# Substitutions at the interface of a nanobody and a DUF6916 protein

The target, a DUF6916 domain-containing protein from Rhodothermales: MSTLSKREHFEGKEGMTLKVHLDEQTTAELTQIDYNDKSNEQVDGFSAVFEGPVDQAFDQDLHRVEHPDAGPGELFLVPVVGGDPQKRHYELTVANLKDKPPGGDTKGE

The starting binder, a 123-residue nanobody (VHH): QVQLQESGGGLVQAGGSLRLSCTTSGLTSRIAIYSWFRQAPGEEREFVGAINLNIGSTDYADSVKGRFTISRDNAKNTFYLQMNSLKTEDTAVYYCAAVVDPIFPGAPFKIYWGQGTQVTVSS

The site lay on the target's strands and an adjoining loop. In the starting model, the binder's CDR3 ran along target Lys38 to Gly45, while CDR1, CDR2 and two framework phenylalanines met target Thr93 to Leu97. Numbering is sequential along each chain and follows no antibody scheme.

All structures and binding outcomes were computed, and none was measured. Each step introduced substitutions into the best binder so far, called the reference.

## Contacts with the Thr93–Leu97 strand

In step 1, with p.Asp59Ser and p.Val99Ile, predicted binding suffered. Binder Asp59 had made no lasting contact, whereas Val99 had rested against target Val43 and Leu97. The larger isoleucine may have crowded that patch, but the variant could not be placed reliably.

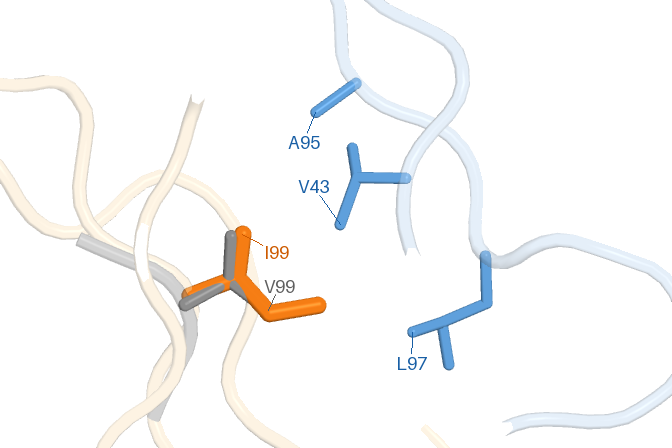
Position of p.Val99Ile beside target Val43, Ala95 and Leu97, with the old side chain gray, the new one orange and target residues blue. Here and below, any dashes link polar atoms that lie close in one sampled model; the discussion ignores those that don't recur across predictions.

In step 2, the p.Ile33Met and p.Ser57Thr variant's modelled engagement faded. Binder Ile33 had lain against target Ala95, Asn96 and Leu97, while Ser57 had no steady partner. Flexible methionine perhaps fitted less well than branched isoleucine, although no dependable complex emerged.

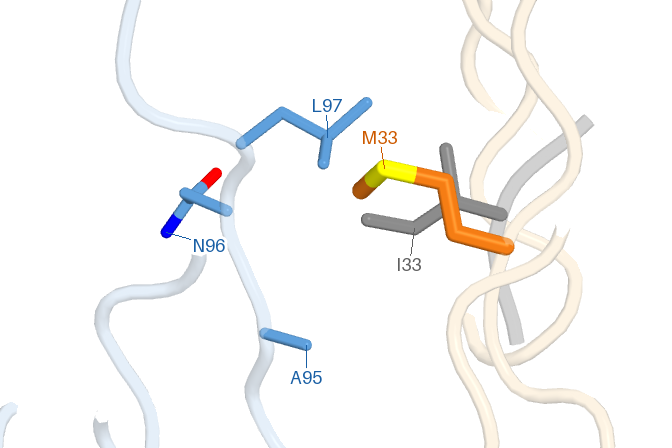
Close-up of p.Ile33Met with target Ala95, Asn96 and Leu97.

After p.Ser35Tyr and p.Phe109Leu in step 3, predicted binding deteriorated. Binder Ser35 had only grazed target Leu97, but Phe109 had packed against target Lys38, Val43, Gly45 and Thr93 to Ala95. Either added bulk or the missing ring could explain why the pose became uncertain.

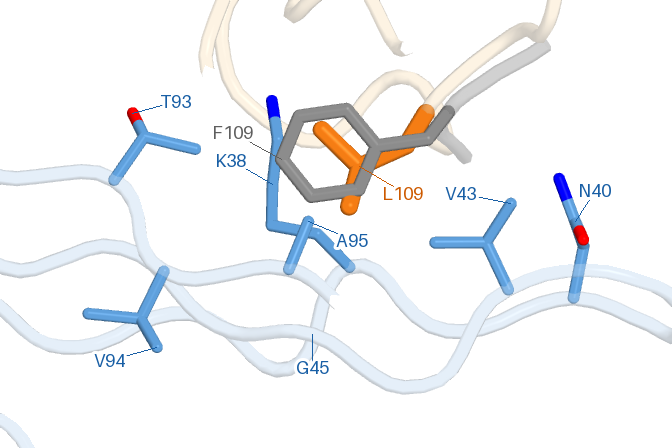
Close-up of p.Phe109Leu with target Lys38, Val43, Gly45 and Thr93 to Ala95.

With p.Gly56Leu and p.Phe109Ser, the step 4 binder was expected to bind less avidly than the reference. Binder Gly56 had no stable contact, and serine at 109 was presumably too small to cover the ring's surface. No credible pose was found.

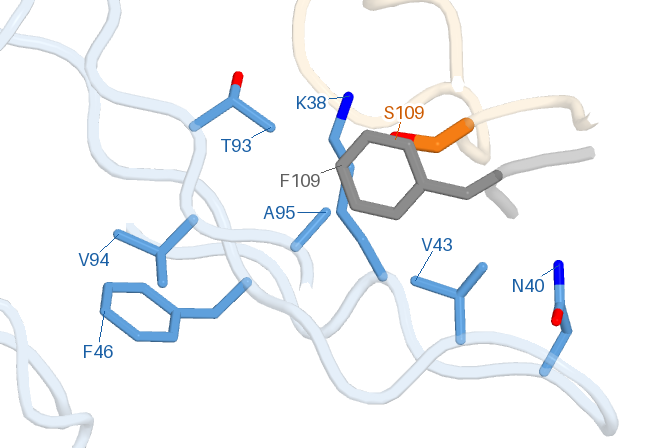
Close-up of p.Phe109Ser with target Lys38, Val43 and Thr93 to Ala95.

Step 5 combined p.Ile55Phe, p.Gly56Ile, p.Asp59Met and p.Ile111Pro, and the computed verdict was a loss. Of these binder residues, Ile55 had touched target Val94 and Ile111 target Gln42. Replacing glycine and introducing proline both restrict the backbone, but without a reliable complex the cause remained open.

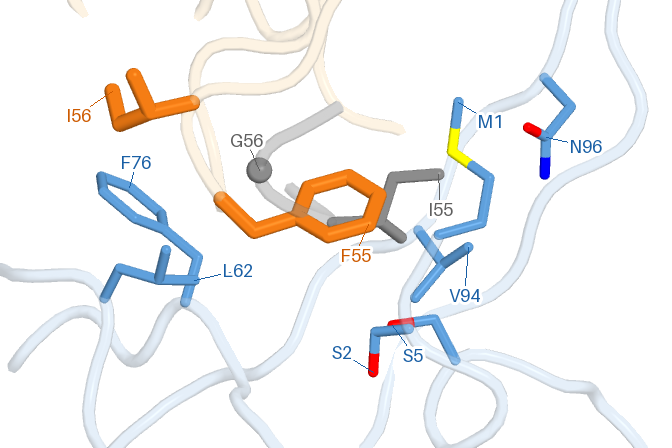
The p.Ile55Phe and p.Gly56Ile side chains, overlaid on the reference pose, with target Leu62, Phe76 and Val94.

Carrying p.Asp59Tyr, p.Val99Phe, p.Ala107Gln and p.Phe109Ser, the step 6 binder underperformed the reference in predicted binding. Binder Ala107 had bonded to target Lys38 through its backbone, while Val99 and Phe109 had shared target Val43. A ring at 99 apparently could not replace the one at 109, and the placement was again doubtful.

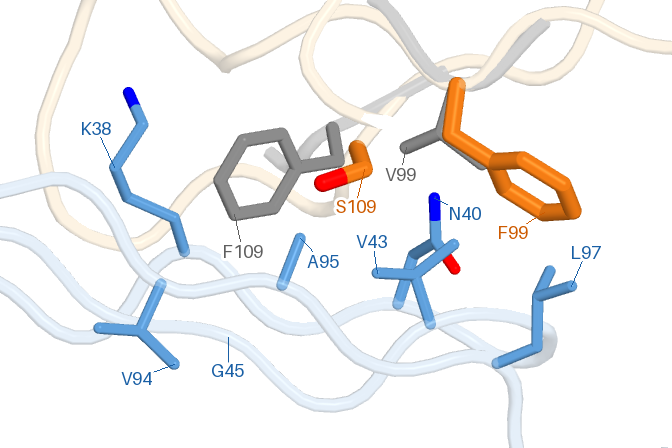
The p.Phe109Ser and p.Val99Phe side chains, overlaid on the reference pose, with target Lys38, Val43, Ala95 and Leu97.

In step 7, with p.Asn52Leu, p.Thr58Val, p.Asp59Thr and p.Phe109Asn, modelled binding suffered. Binder Asn52 had hydrogen-bonded to target Asn96 and the Ala95 backbone, which a leucine side chain cannot do, and position 109 again lacked its ring. No trustworthy pose resulted, and the starting design remained the reference.

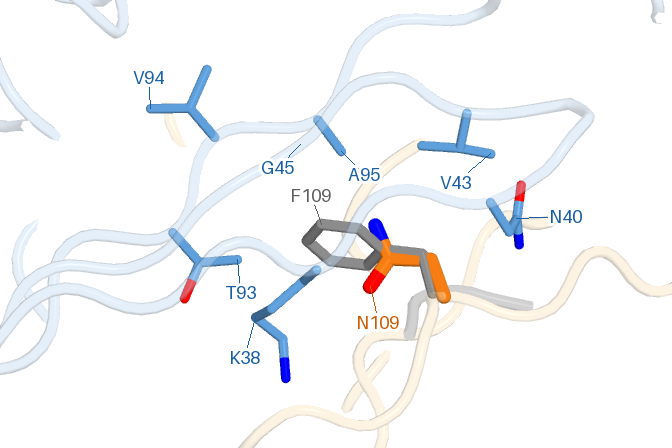
The p.Phe109Asn side chain, overlaid on the reference pose, with target Lys38, Val43, Gly45 and Thr93 to Ala95.

## The CDR2 edge and the surface around Glu91

In step 8, the p.Ser57Ile and p.Thr58Tyr variant's predicted engagement remained steady. Both binder positions had lacked stable partners. Now both brushed target Asp105, and Ile57 also target Lys107, while binder Asn54 lost its bond to the target Thr93 backbone. Such glancing contacts seemed to add little, and the reference stayed.

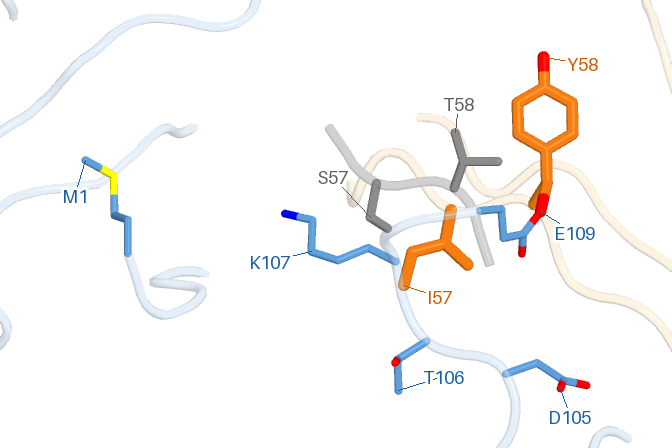
Close-up of p.Ser57Ile and p.Thr58Tyr with target Asp105, Thr106 and Lys107.

After p.Asn54Arg, p.Asp101Asn, p.Phe109Tyr and p.Ile111Leu in step 9, computed binding remained comparable. Binder Asp101 had formed a salt bridge with target Lys38 while sitting near the like-charged Glu91; Asn101 hydrogen-bonded to both. Binder Tyr109 gained a bond to the target Val94 backbone, and Leu111 still met target Gln42. Binder Arg54 reached target Phe76 and Thr93 but gave up asparagine's bonds to the target backbone, and binder Phe37 left target Leu97. Gains and losses may have cancelled, and nothing was retained.

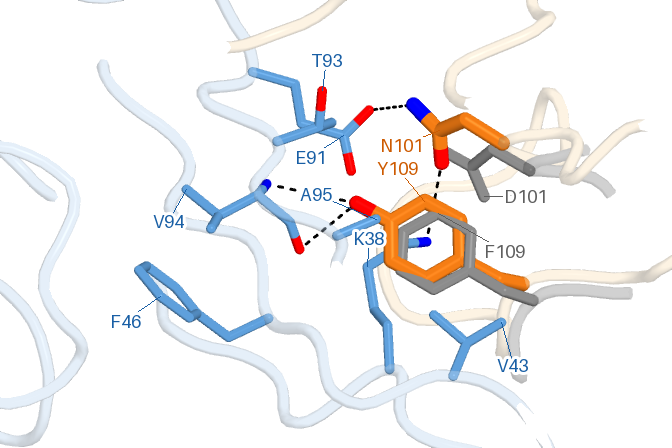
Close-up of p.Phe109Tyr and p.Asp101Asn with target Lys38, Glu91, Thr93 and Val94.

With p.Asn54Gln and p.Asp101Asn, the step 10 binder was expected to bind more avidly than the reference. Binder Asn101 hydrogen-bonded to target Lys38, Glu91 and Thr93, plausibly because a neutral amide can serve both charges without repelling either. Binder Gln54 exchanged asparagine's backbone partners for packing against target Phe76, and binder Ile111 reached target Val43. This variant became the reference.

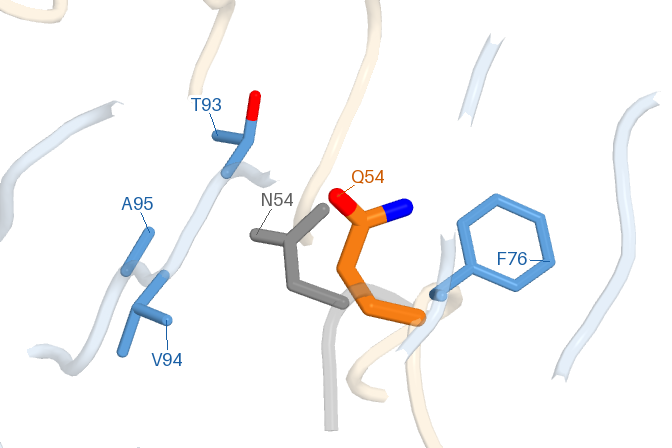
Close-up of p.Asn54Gln with target Phe76 and Thr93 to Ala95.

## CDR3 and its neighbours near Lys38 and Thr93

Step 11 combined p.Leu53Ala, p.Pro105Arg, p.Phe109Tyr and p.Ile111Met, and the computed verdict was a large gain. The pose shifted. Binder Arg105 lay against target Val49 and Glu91, where proline had offered a backbone bond to target Lys38. Binder Tyr109 added a bond to the target Val94 backbone, Met111 traded target Val43 for Leu97, and position 53 stayed out of steady contact.

Elsewhere, binder Gln54 gained a bond to target Thr93, while binder Arg30 and Asn101 lost their links to target Glu91 and binder Asn52 its bond to target Ala95. Tyrosine had also appeared in step 9 without net benefit, so the credit belonged to the combination, which became the reference.

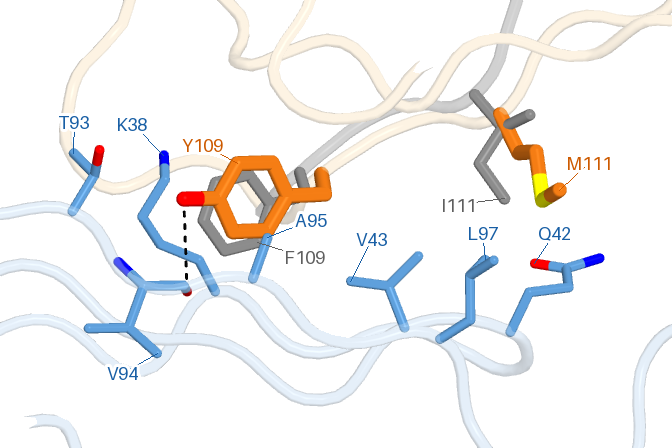
Close-up of p.Phe109Tyr and p.Ile111Met with target Lys38, Gln42, Val43, Val94 and Leu97.

Carrying p.Pro102His, p.Pro108Leu, p.Tyr109His and p.Met111Pro, the step 12 binder fell far short of the reference in predicted binding. Both original binder prolines had bordered target Lys38 and may have shaped CDR3, and histidine offered a smaller, more polar ring at 109. No convincing complex remained to separate these effects.

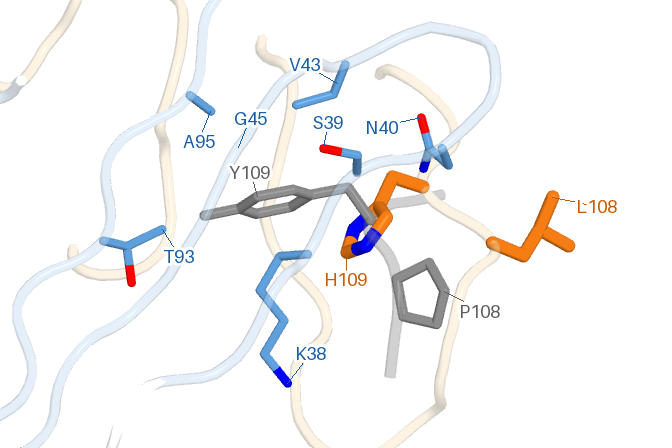
Close-up of p.Tyr109His and p.Pro108Leu with target Lys38, Asn40, Val43 and Ala95.

In step 13, with p.Ala32Leu and p.Lys110Glu, predicted binding improved. Binder Ala32 had barely reached target Ala95, whereas Leu32 packed against target Thr93, perhaps filling spare space. Binder position 110 only skimmed target Asn40 with either charge. Binder Ile55 gained target Leu62 and Tyr109 bonded to the target Phe46 backbone, although binder Pro108 no longer packed against target Lys38. Both substitutions entered the reference.

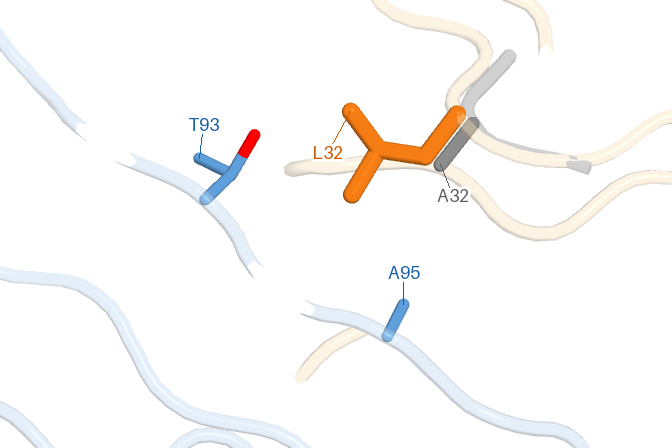
Close-up of p.Ala32Leu with target Thr93 and Ala95.

In step 14, the p.Phe104Tyr and p.Arg105Tyr variant's modelled engagement held steady. Binder position 104 lost a faint contact with target Lys38. Binder Tyr105 kept target Val49 and replaced arginine's backbone bond to target Lys38 with hydrogen bonds to target Asp34 and Asn36. Either long side chain seemed to suit this edge, and the reference was unchanged.

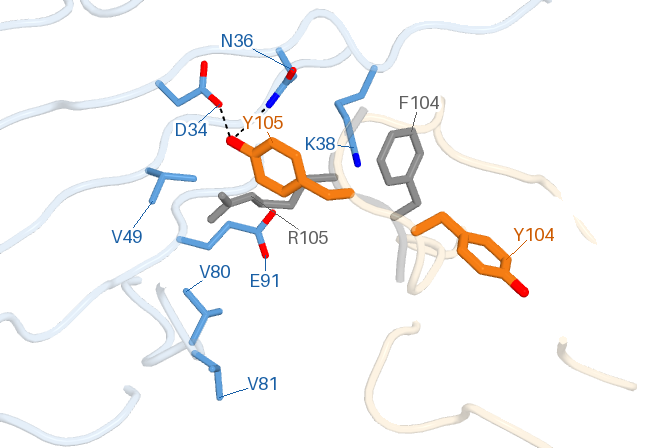
Close-up of p.Arg105Tyr and p.Phe104Tyr with target Asp34, Asn36, Lys38 and Val49.

After p.Gln54Phe and p.Asn101Asp in step 15, predicted binding deteriorated. Binder Phe54 still met target Phe76 but could not hydrogen-bond to target Thr93. Binder Asp101 restored the salt bridge with target Lys38, along with the like charge beside target Glu91, and binder Arg105 lost its backbone bond. The salt bridge apparently did not repay these costs.

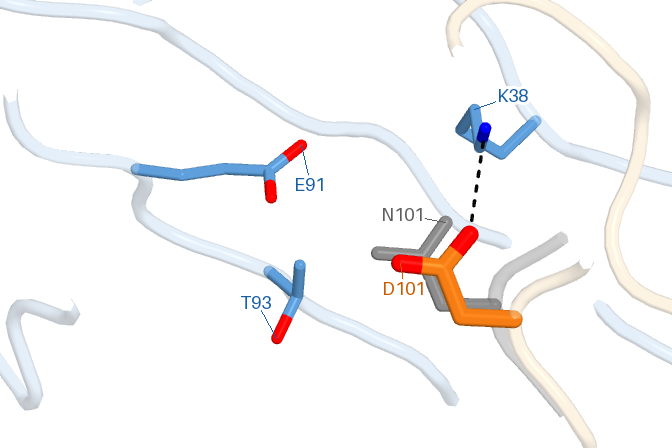
Close-up of p.Asn101Asp with target Lys38, Glu91 and Thr93.

With p.Asp59Leu and p.Arg105Ala, the step 16 binder was expected to bind less avidly than the reference. Binder Asp59 had by now formed a salt bridge with target Lys100, which leucine replaced with packing against target Lys100 and Thr106. Binder Ala105 kept neither of arginine's partners, target Lys38 and Val49. Either loss could have mattered.

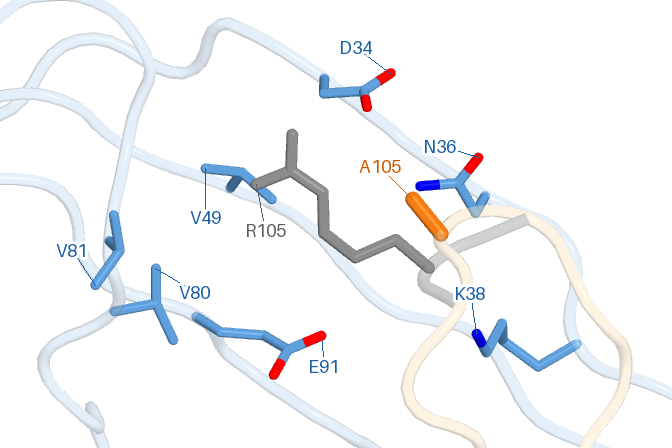
Close-up of p.Arg105Ala with target Asp34, Asn36, Lys38 and Val49.

Step 17 paired p.Gln54Ser with p.Tyr109Leu, and the computed verdict was a loss. Binder Leu109 kept its main-chain bonds to target Lys38 and Asn40, but lost the packing against target Val43, Gly45 and Val94 and the bonds to the Phe46 and Val94 backbones. Binder Ser54 no longer bonded to target Thr93, although Asn101 did. Main-chain pairing alone thus seemed insufficient at 109.

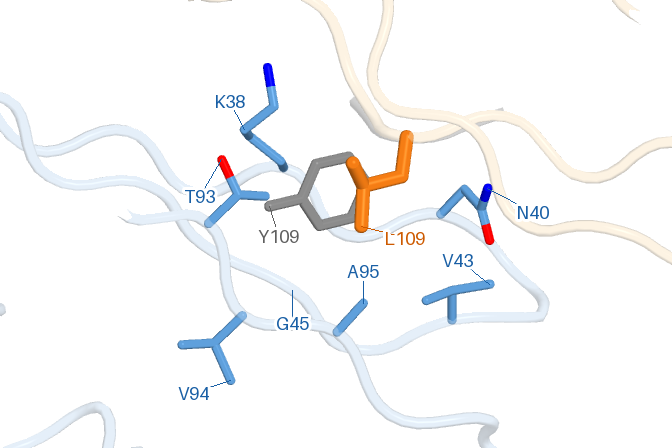
Close-up of p.Tyr109Leu with target Lys38, Asn40, Val43, Gly45 and Val94.

Carrying p.Arg30Asn, p.Asn101Gln, p.Pro102Asp and p.Gly106Asp, the step 18 binder greatly underperformed the reference in predicted binding. Binder Gln101 lost asparagine's bonds to target Lys38 and Glu91, suggesting that amide length mattered. Binder positions 30 and 102 lost faint contacts, Asp106 remained marginal, and Tyr109 lost its bond to target Val94. The added acids may also have been unwelcome near target Glu91.

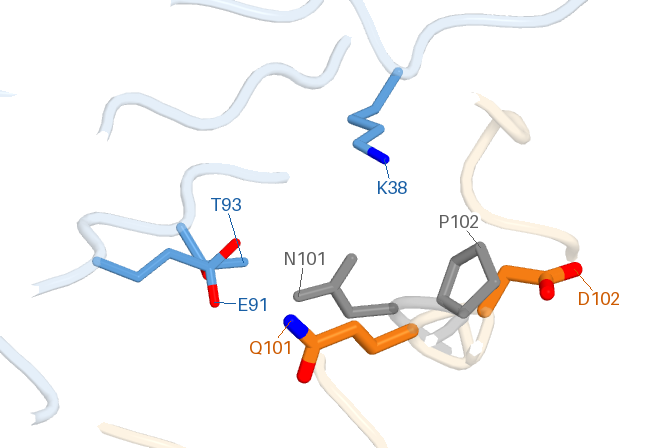
Close-up of p.Asn101Gln and p.Pro102Asp with target Lys38, Glu91 and Thr93.

In step 19, with p.Ile33Phe and p.Gln54Ile, modelled binding suffered severely. Binder Phe33 still lay against target Ala95 and Leu97. Binder Ile54 met target Gln60 and Phe76 but lost the bond to target Thr93, and binder Ile55 left target Leu62. These modest changes did not explain so large a decline.

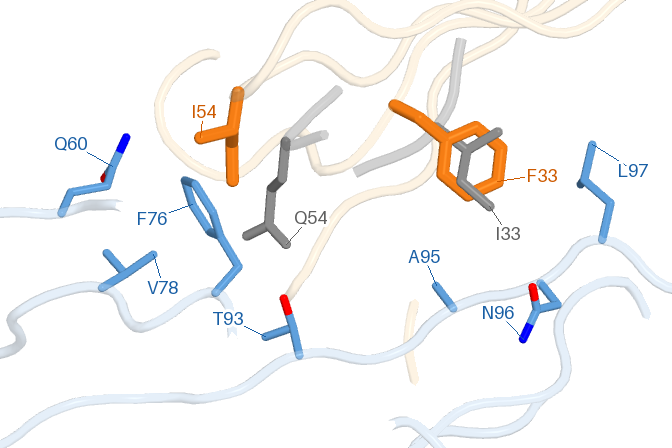
Close-up of p.Ile33Phe and p.Gln54Ile with target Gln60, Phe76, Thr93, Ala95 and Leu97.

## What the target asks of a binder

The best design was that of step 13, with a confidently modelled interface and far better predicted binding than the start. It carried p.Ala32Leu, p.Leu53Ala, p.Asn54Gln, p.Asp101Asn, p.Pro105Arg, p.Phe109Tyr, p.Lys110Glu and p.Ile111Met.

Its sequence: QVQLQESGGGLVQAGGSLRLSCTTSGLTSRILIYSWFRQAPGEEREFVGAINAQIGSTDYADSVKGRFTISRDNAKNTFYLQMNSLKTEDTAVYYCAAVVNPIFRGAPYEMYWGQGTQVTVSS

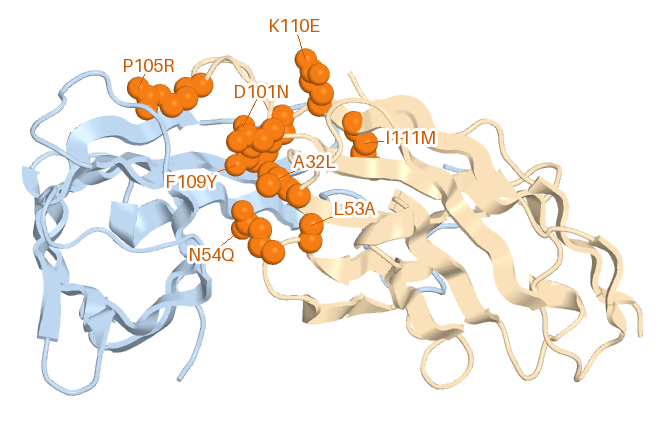
The whole final complex, with the target pale blue, the binder pale orange and side chains differing from the start as orange spheres.

No substitution was tested alone, so the preferences at single positions remained inferences. The predictions favored an anchor at binder position 109: phenylalanine or tyrosine, covering target Val43, Gly45, Val94 and Ala95 while its backbone bonded to target Lys38 and Asn40. Tyrosine also bonded to the target Phe46 and Val94 backbones. Around this anchor they favored nonpolar binder residues, with Ile33, Phe37, Phe47 and Met111 on target Leu97, Val99 on target Val43, Leu32 on target Thr93, and Ile55 on target Leu62 and Phe76.

Among the binder's polar positions, the predictions favored a short neutral amide at 101, between target Lys38 and Glu91, and glutamine at 54, reaching both target Phe76 and Thr93. Arginine or tyrosine suited 105, beside target Val49, and aspartate suited 59, opposite target Lys100. Predicted binding declined in variants with leucine, serine, asparagine or histidine at 109, glutamine or a restored acid at 101, a hydrophobic residue or serine at 54, alanine at 105, larger residues at 33 or 99, or proline at 111.